# Designing a nanobody against Ectocarpus QCR7

The surface this nanobody covers is mostly helical, with a few loop residues alongside, and mixes aromatic and aliphatic side chains with charged ones. It belongs to QCR7, a subunit of ubiquinol cytochrome c reductase from Ectocarpus. All the structures and outcomes here are computed, and none has been measured.

Target sequence: MARVLKKAGDFVLDVAATQYKRSMTRKLNAFGLKFDDLMIEEDPDVAEAVRRLTPEQQLARKRRQFRAFDISLKKTPLPDHIQAVQDPFEPYLQDIIKEVREERLERELLNQR

Starting nanobody: QVQLQESGGGLVQAGGSLRLSCAASGNVSSINGMGWYRQAPGKEREFVAGIEGDSTDYADSVKGRFTISRDNAKNTVYLQMNSLKPEDTAVYYCAAMSLRTLDGYWGQGTQVTVSS

Predicted starting complex, target first:
């Protein structure tokens, strides 16, 4: 009984995750954004992670974000042929943020005296 | 739910300067970038300058003459306009965007008139 209920719950979560990713993919492609572009420097750990990117990665991130501002303000999504070649879930920042947070927590523990 | 209030527009002679200000209120923590657009009579609204974090961008027609900056409070953006020309005459609109909601916001606009 419990194993059958867990499998049914896992299936519902899998379907929901797939639909979320499809919806997010469509939105990101319309704006020309990567998922990691939505993690913003207001968070100090994100700000540090962005500083660790190469200059080329930092510039590309900023160009995508500025383009998305213009798209949002003018309501003019990217053309379909540009949307078709996007790779919005290519990660470039998530693991760096995780590393920054672990380093900060370690420093905080060492400084507790 | 972001409100933008422009100020600083007016009449100035060619070669003169003006400083525009835009104060954001409401859900300001959601704003990632701010900027300025302008619209001359009979023309479409065009990008002038933008700022996001420490990064800035300018339209070619204003590079070297206009400077965008942000207050340390991060709720007010400025446009310093130097060496003004009659072709800079337009209504200047403040704009803001949230990357969290992918929403954009416009101010009401402020008139800048540059006389020859």
């Amino acid at each position: 009984m419990a194993r059958v209920l867990k499998k049914a719950g896992d299936f519902v979560l899998d379907v929901a995750a797939t639909q979320y990713k499809r919806s997010m993919t469509r939105k990101l492609n319309a704006f020309g954004l990567k998922f990691d572009d939505l993690m913003i420097e207001e968070d100090p750990d994100v700000a540090e992670a962005v500083r660790r990117l190469t200059p080329e990665q930092q510039l590309a991130r900023k160009r995508r974000q500025f383009r998305a501002f213009d798209i949002s303000l003018k309501k003019t999504p990217l053309p379909d042929h540009i949307q078709a070649v996007q790779d919005p879930f290519e990660p470039y920042l998530q693991d760096i943020i995780k590393e920054v947070r672990e380093e900060r927590l370690e420093r905080e523990l060492l400084n507790q005296r | 739910q972001v409100q933008l209030q422009e100020s600083g527009g007016g009449l100035v002679q060619a070669g003169g300067s003006l400083r525009l200000s835009c104060a954001a209120s409401g859900n300001v923590s959601s704003i990632n970038g701010m900027g300025w657009y302008r619209q001359a009579p009979g023309k479409e609204r065009e990008f002038v300058a933008g700022i996001e974090g420490d990064s800035t961008d300018y339209a070619d027609s204003v590079k070297g003459r206009f400077t965008i900056s942000r207050d340390n409070a991060k709720n007010t953006v400025y446009l310093q306009m130097n060496s003004l020309k009659p072709e800079d005459t337009a209504v200047y609109y403040c704009a803001a965007m949230s990357l969290r909601t992918l929403d954009g916001y416009w101010g009401q606009g402020t008139q800048v008139t540059v006389s020859s």

Numbering runs sequentially along each chain, with no antibody scheme. At the start, the nanobody's CDR3 lies against target Phe69, Ser72 and Leu73, CDR2 meets Lys62 and Phe66, and CDR1 touches Ile40. Each design makes swaps in the parent, the best nanobody so far, and is compared with it.

1. What does D54S do in CDR2? It is predicted to strengthen binding, and becomes the parent. The contacts don't explain why: neither Asp54 nor Ser54 touches the target steadily, and CDR3 even loses its packing on target Gln65 and its backbone hydrogen bonds to Ser72.

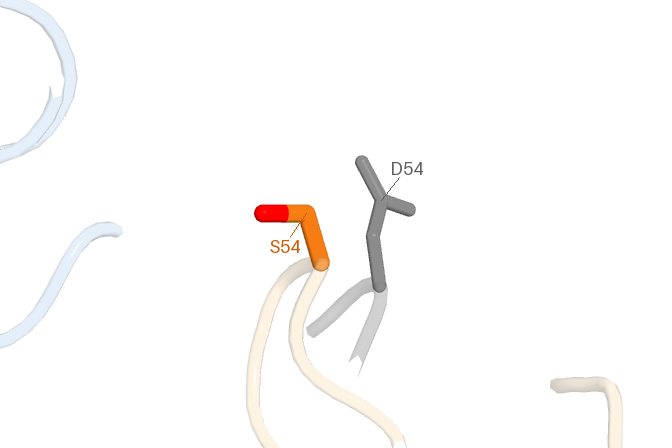
D54S with the old side chain in gray and the new in orange; target residues, blue in these close-ups, are too distant to appear. In every panel, a dashed line is a polar contact in that particular model; some don't hold up in repeat predictions, and the text doesn't count them.

2. How does G35I+I51L fare? It ranks lower and is dropped. In CDR1, Ile35 packs on target Phe66 and Phe69, where glycine only grazed Phe69, while position 51 stays marginal. But the nanobody's Ala95 loses Phe69, so the new bulk may displace existing packing.

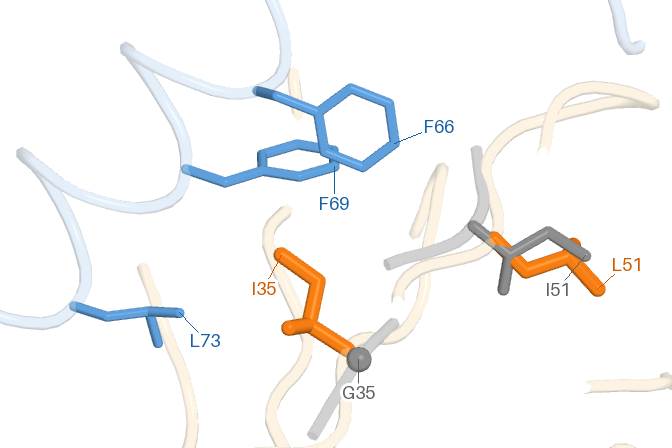
G35I+I51L with target Phe66, Phe69 and Leu73.

3. What about N32Y+D57T? This design is far less likely to bind, by the model, and is set aside. In the parent, Asn32 rests on target Ile40, and Asp57 on Lys62 and Phe66. The new complex has no reliable pose, so neither swap can be singled out.

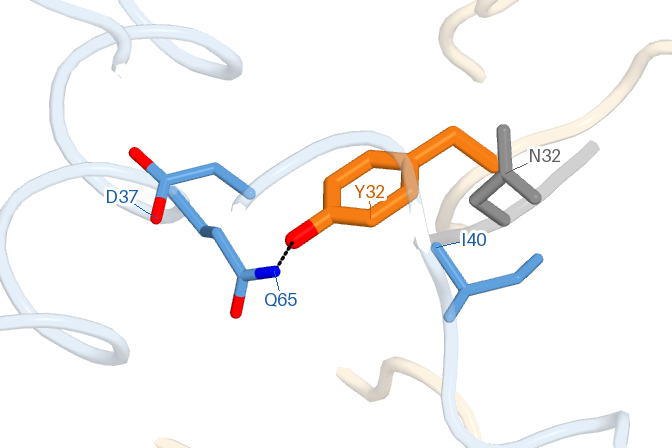
N32Y with target Asp37, Ile40 and Gln65.

4. What comes of G33K+A96P? The pair is expected to hurt badly, and the parent stays. Both original residues skim target Phe69, and the model cannot place the new design with confidence. A charge beside that ring or a proline distorting the base of CDR3 could be responsible.

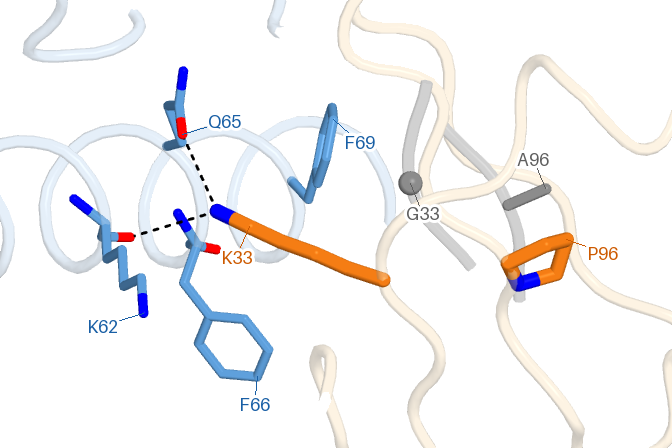
G33K+A96P with target Lys62, Gln65, Phe66 and Phe69.

5. Does Y105D change anything? It ranks about level, so the parent is kept. Tyrosine and aspartate alike only brush target Leu73, which suggests that this CDR3 side chain contributes little to the interface.

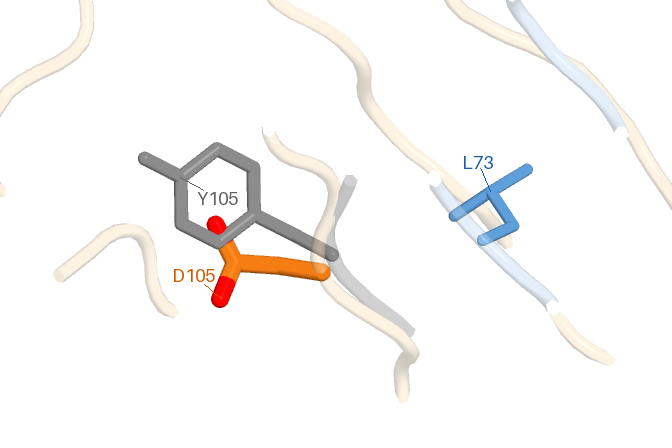
Y105D with target Leu73.

6. How does CDR2 take G50R+D57S? Predicted binding is essentially unchanged, and neither swap is kept. Arg50 reaches across target Phe66 and Phe69, which glycine could not do, while Ser57 keeps Phe66 but lets go of Lys62. Gain and loss may cancel.

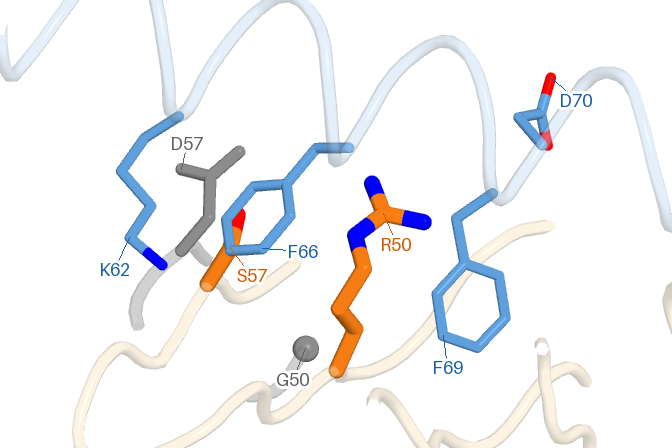
G50R+D57S with target Lys62, Phe66, Phe69 and Asp70.

7. What does D57Y do alone? It is predicted to weaken binding and is discarded. Tyrosine lies against target Lys62 and Phe66 just as aspartate does, so the contacts offer no clear cause. A ring beside Phe66 brings no automatic reward.

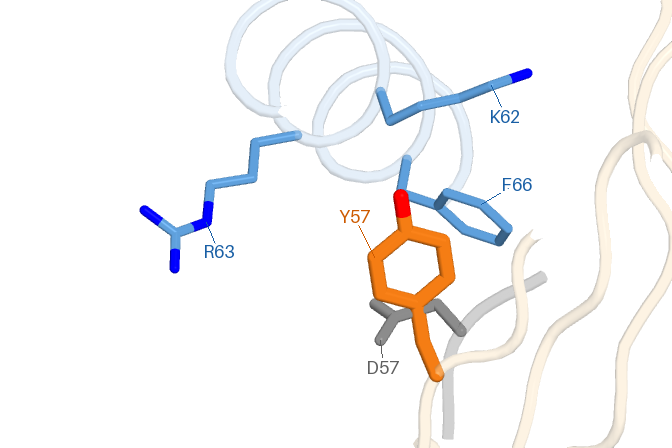
D57Y with target Lys62, Arg63 and Phe66.

8. Where does G33I+L102G land? It ranks far higher and becomes the parent. Ile33 packs on target Gln65, Phe66 and Phe69, a largely nonpolar patch that suits a branched hydrocarbon and that glycine left almost untouched. Gly102 gives up leucine's contacts with target Lys27 and Phe31 but forms a backbone hydrogen bond to Ser72. The framework's Tyr37 and Phe47 also close on Phe69. The nanobody seems to settle more snugly around that ring, though the credit cannot be divided between the swaps.

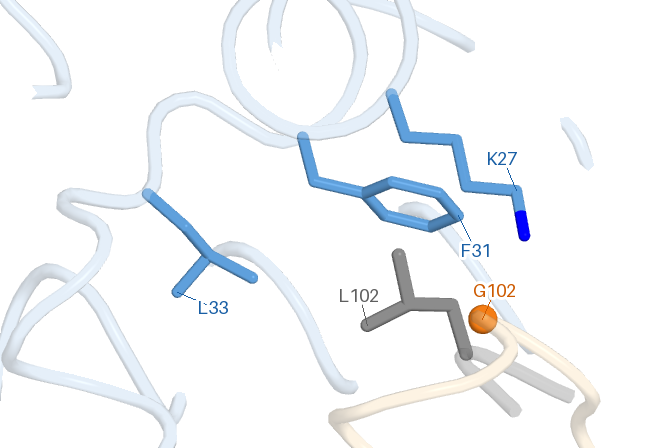
L102G with target Lys27, Phe31 and Leu33.

9. What is the effect of E52D+A96V? The ranking hardly moves, and the parent stands. In CDR2, Glu52 packs on target Ile40, hydrogen bonds to the Glu41 backbone and forms a salt bridge with Arg61. The shorter aspartate loses these, but also escapes Glu41's like charge, which may compensate. Val96 remains at the fringe of target Phe69 and Leu73.

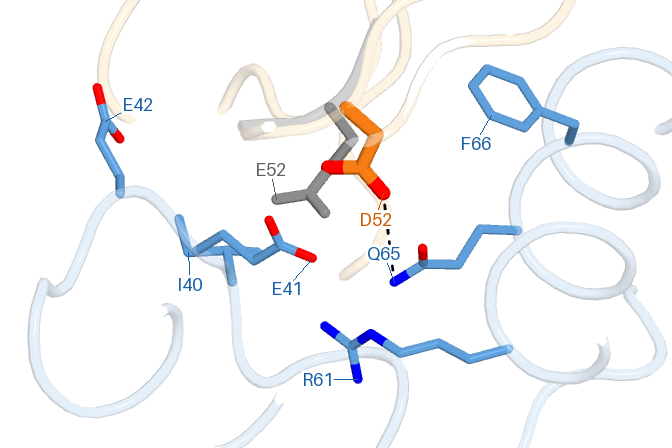
E52D with target Ile40, Glu41, Glu42, Arg61, Gln65 and Phe66.

10. How does D57Q+G104I compare? It is predicted to destabilize the complex severely and is dropped. Gln57 keeps its packing but loses the salt bridge to target Lys62. In CDR3, Ile104 trades glycine's backbone hydrogen bond to target Ser72 for packing on Phe69, Ser72 and Leu73. The nanobody's Asn32 and Glu52 both leave target Ile40, so the added bulk may be shifting the whole pose.

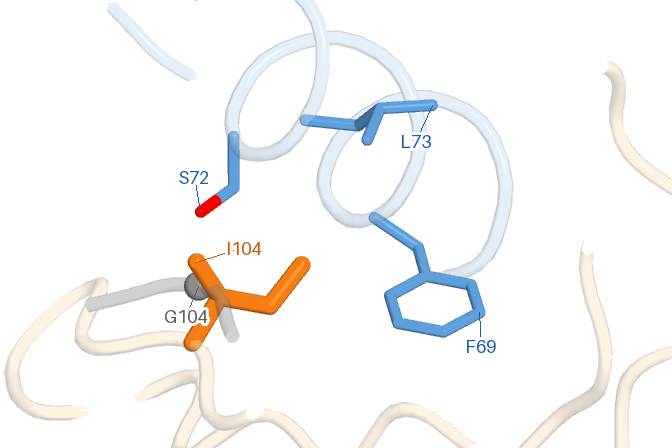
G104I with target Phe69, Ser72 and Leu73.

11. What happens with N32D+A96T? The design is more likely to bind, by the model, and takes over as parent. Asp32 sits on target Ile40 as asparagine did, and Thr96, like alanine, only skirts Phe69 and Leu73. These unchanged contacts leave the gain unexplained.

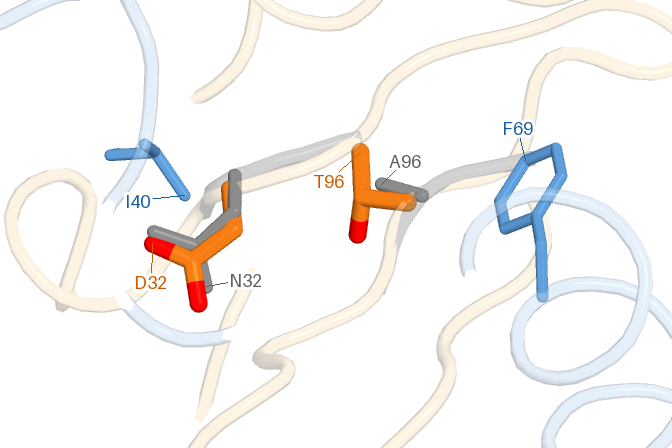
N32D+A96T with target Ile40 and Phe69.

12. How do the CDR3 swaps A95L+G102L do? They rank much lower and are not kept. Leu95 meets the same target residues as alanine, Phe69 and Leu73. Leu102 regains Lys27 and Phe31 and retains the bond to Ser72, but the nanobody's Leu99 comes off target Leu33 and Gln65. Crowding at either site could be pushing the loop out of place.

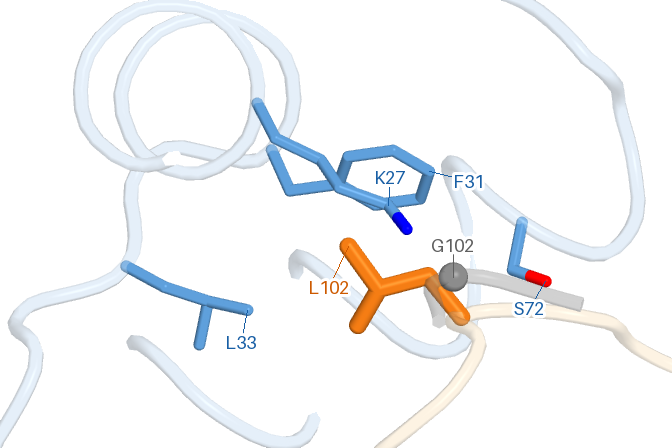
G102L with target Lys27, Phe31, Leu33 and Ser72.

13. Does T56R+D103S make a difference? Predicted binding stays about the same, as does the parent. Nanobody position 56 hydrogen bonds to target Lys62 through its backbone, which arginine supplies as readily as threonine. Position 103 has little contact with target Ser72 either way.

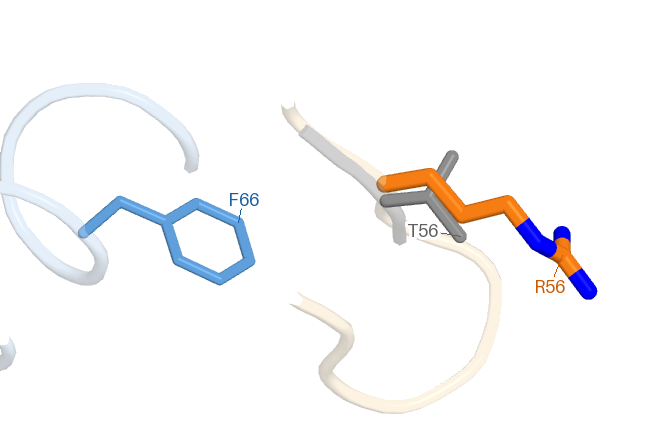
T56R with target Phe66.

14. What does M97P do to CDR3? It is expected to hurt greatly and is discarded. Met97 fits its flexible, nonpolar side chain among target Phe31, Ala68, Phe69 and Ser72, and with proline no dependable pose emerges. Proline lacks that reach and restricts the backbone, so packing and loop shape may both suffer.

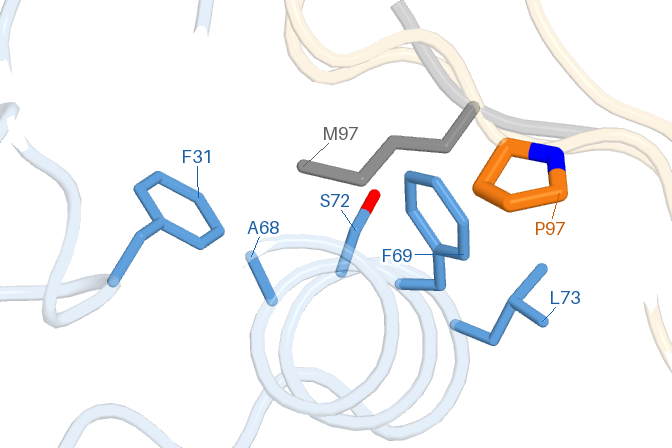
M97P with target Phe31, Ala68, Phe69, Ser72 and Leu73.

15. And D57E? It ranks alongside the parent, which is retained. Glutamate preserves both the packing on target Lys62 and Phe66 and the salt bridge to Lys62, so the extra length appears to be tolerated.

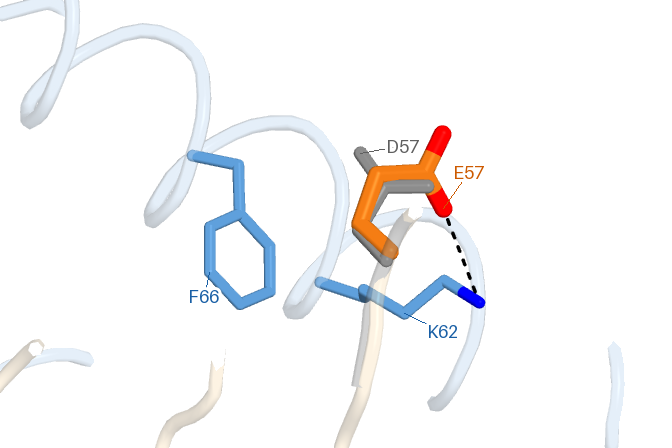
D57E with target Lys62 and Phe66.

16. What follows from S54K+D57R? The model sees no real change, and the parent remains. Lys54 loses the hydrogen bonds that serine now makes to target Glu41 and sits near target Arg51. Arg57 keeps Phe66 but exchanges the Lys62 salt bridge for a like-charged neighbor, target Arg63. A new bond from the nanobody's Ser55 to Glu41 may offset some of this, but the salt bridge looks dispensable.

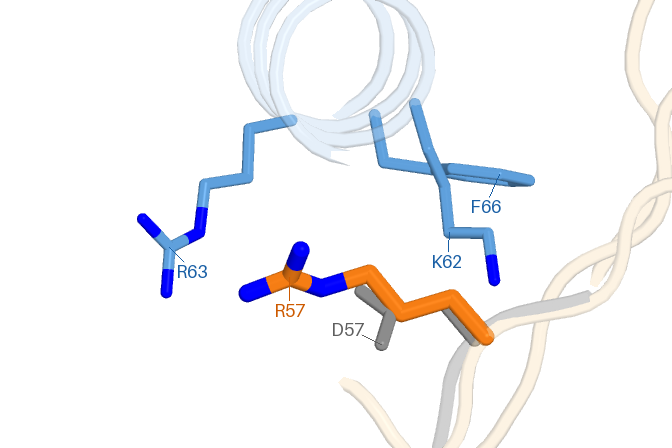
D57R with target Lys62, Arg63 and Phe66.

17. How about E52Q+T56D? The predicted effect is negligible, and neither swap is carried forward. Gln52 gives up the salt bridge to target Arg61 but keeps Ile40 and hydrogen bonds to Glu41 and Gln65, plausibly an even trade. Asp56 maintains the backbone bond to target Lys62.

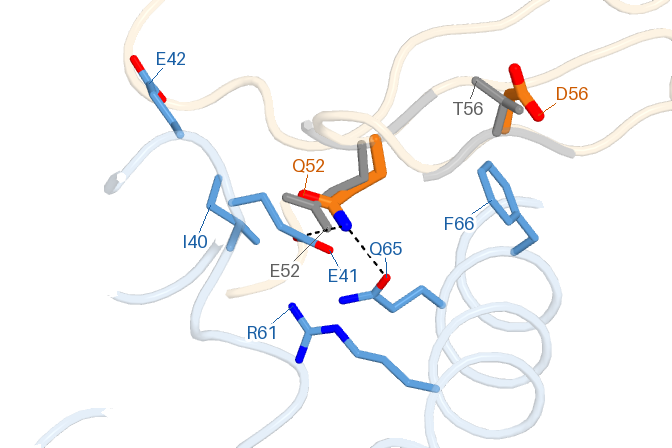
E52Q+T56D with target Ile40, Glu41, Glu42, Arg61, Gln65 and Phe66.

18. What does D32N+A95Q bring? It is predicted to weaken binding sharply and is dropped. Asn32 still touches target Ile40. Gln95 keeps Phe69 and Leu73 and adds a hydrogen bond to the Phe69 backbone, but the framework's Trp106 loses its bond to the Leu73 backbone. As with leucine, position 95 may lack room, though both designs also undo a previously kept swap.

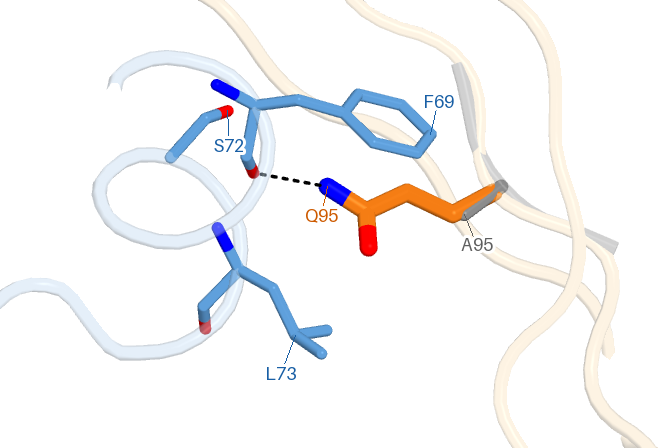
A95Q with target Phe69, Ser72 and Leu73.

The best design overall is design 11, which carries N32D+G33I+D54S+A96T+L102G. It ranks far higher than the starting nanobody, and its interface is predicted with confidence.

Final nanobody: QVQLQESGGGLVQAGGSLRLSCAASGNVSSIDIMGWYRQAPGKEREFVAGIEGSSTDYADSVKGRFTISRDNAKNTVYLQMNSLKPEDTAVYYCATMSLRTGDGYWGQGTQVTVSS

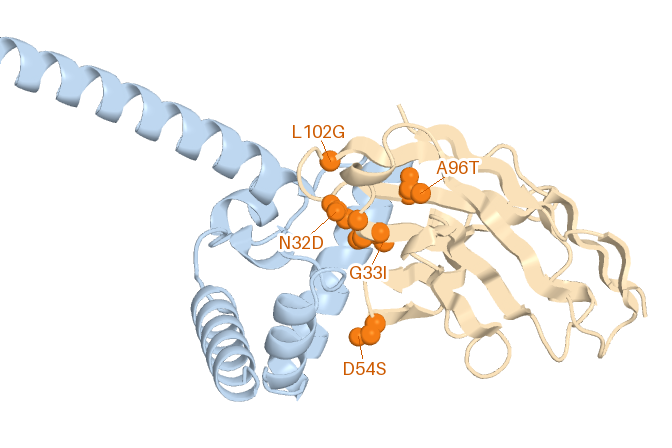
The final complex, with the target in pale blue, the nanobody in pale orange and the side chains that differ from the start as orange spheres.

The predictions favor a close, nonpolar fit around target Phe66, Phe69 and Leu73. The nanobody's Ile33 and Met97 supply branched and flexible hydrophobic packing, supported by the framework aromatics Tyr37, Phe47 and Trp106. They also favor small residues in CDR3: alanine at 95, and glycines at 102 and 104 whose backbones bond to target Ser72. Evidence for these small residues and for Ile33 comes from paired swaps.

The polar edge around target Glu41, Arg61 and Lys62 is more forgiving. Nanobody positions 52, 54, 56 and 57 accept several polar or charged side chains, with Ser54 preferred to aspartate, and the model favors Asp32 together with Thr96. The predictions argue against proline at 97 and tyrosine at 57 and, less directly, against tyrosine at 32, lysine at 33, proline at 96 and added bulk at 35, 95, 102 or 104.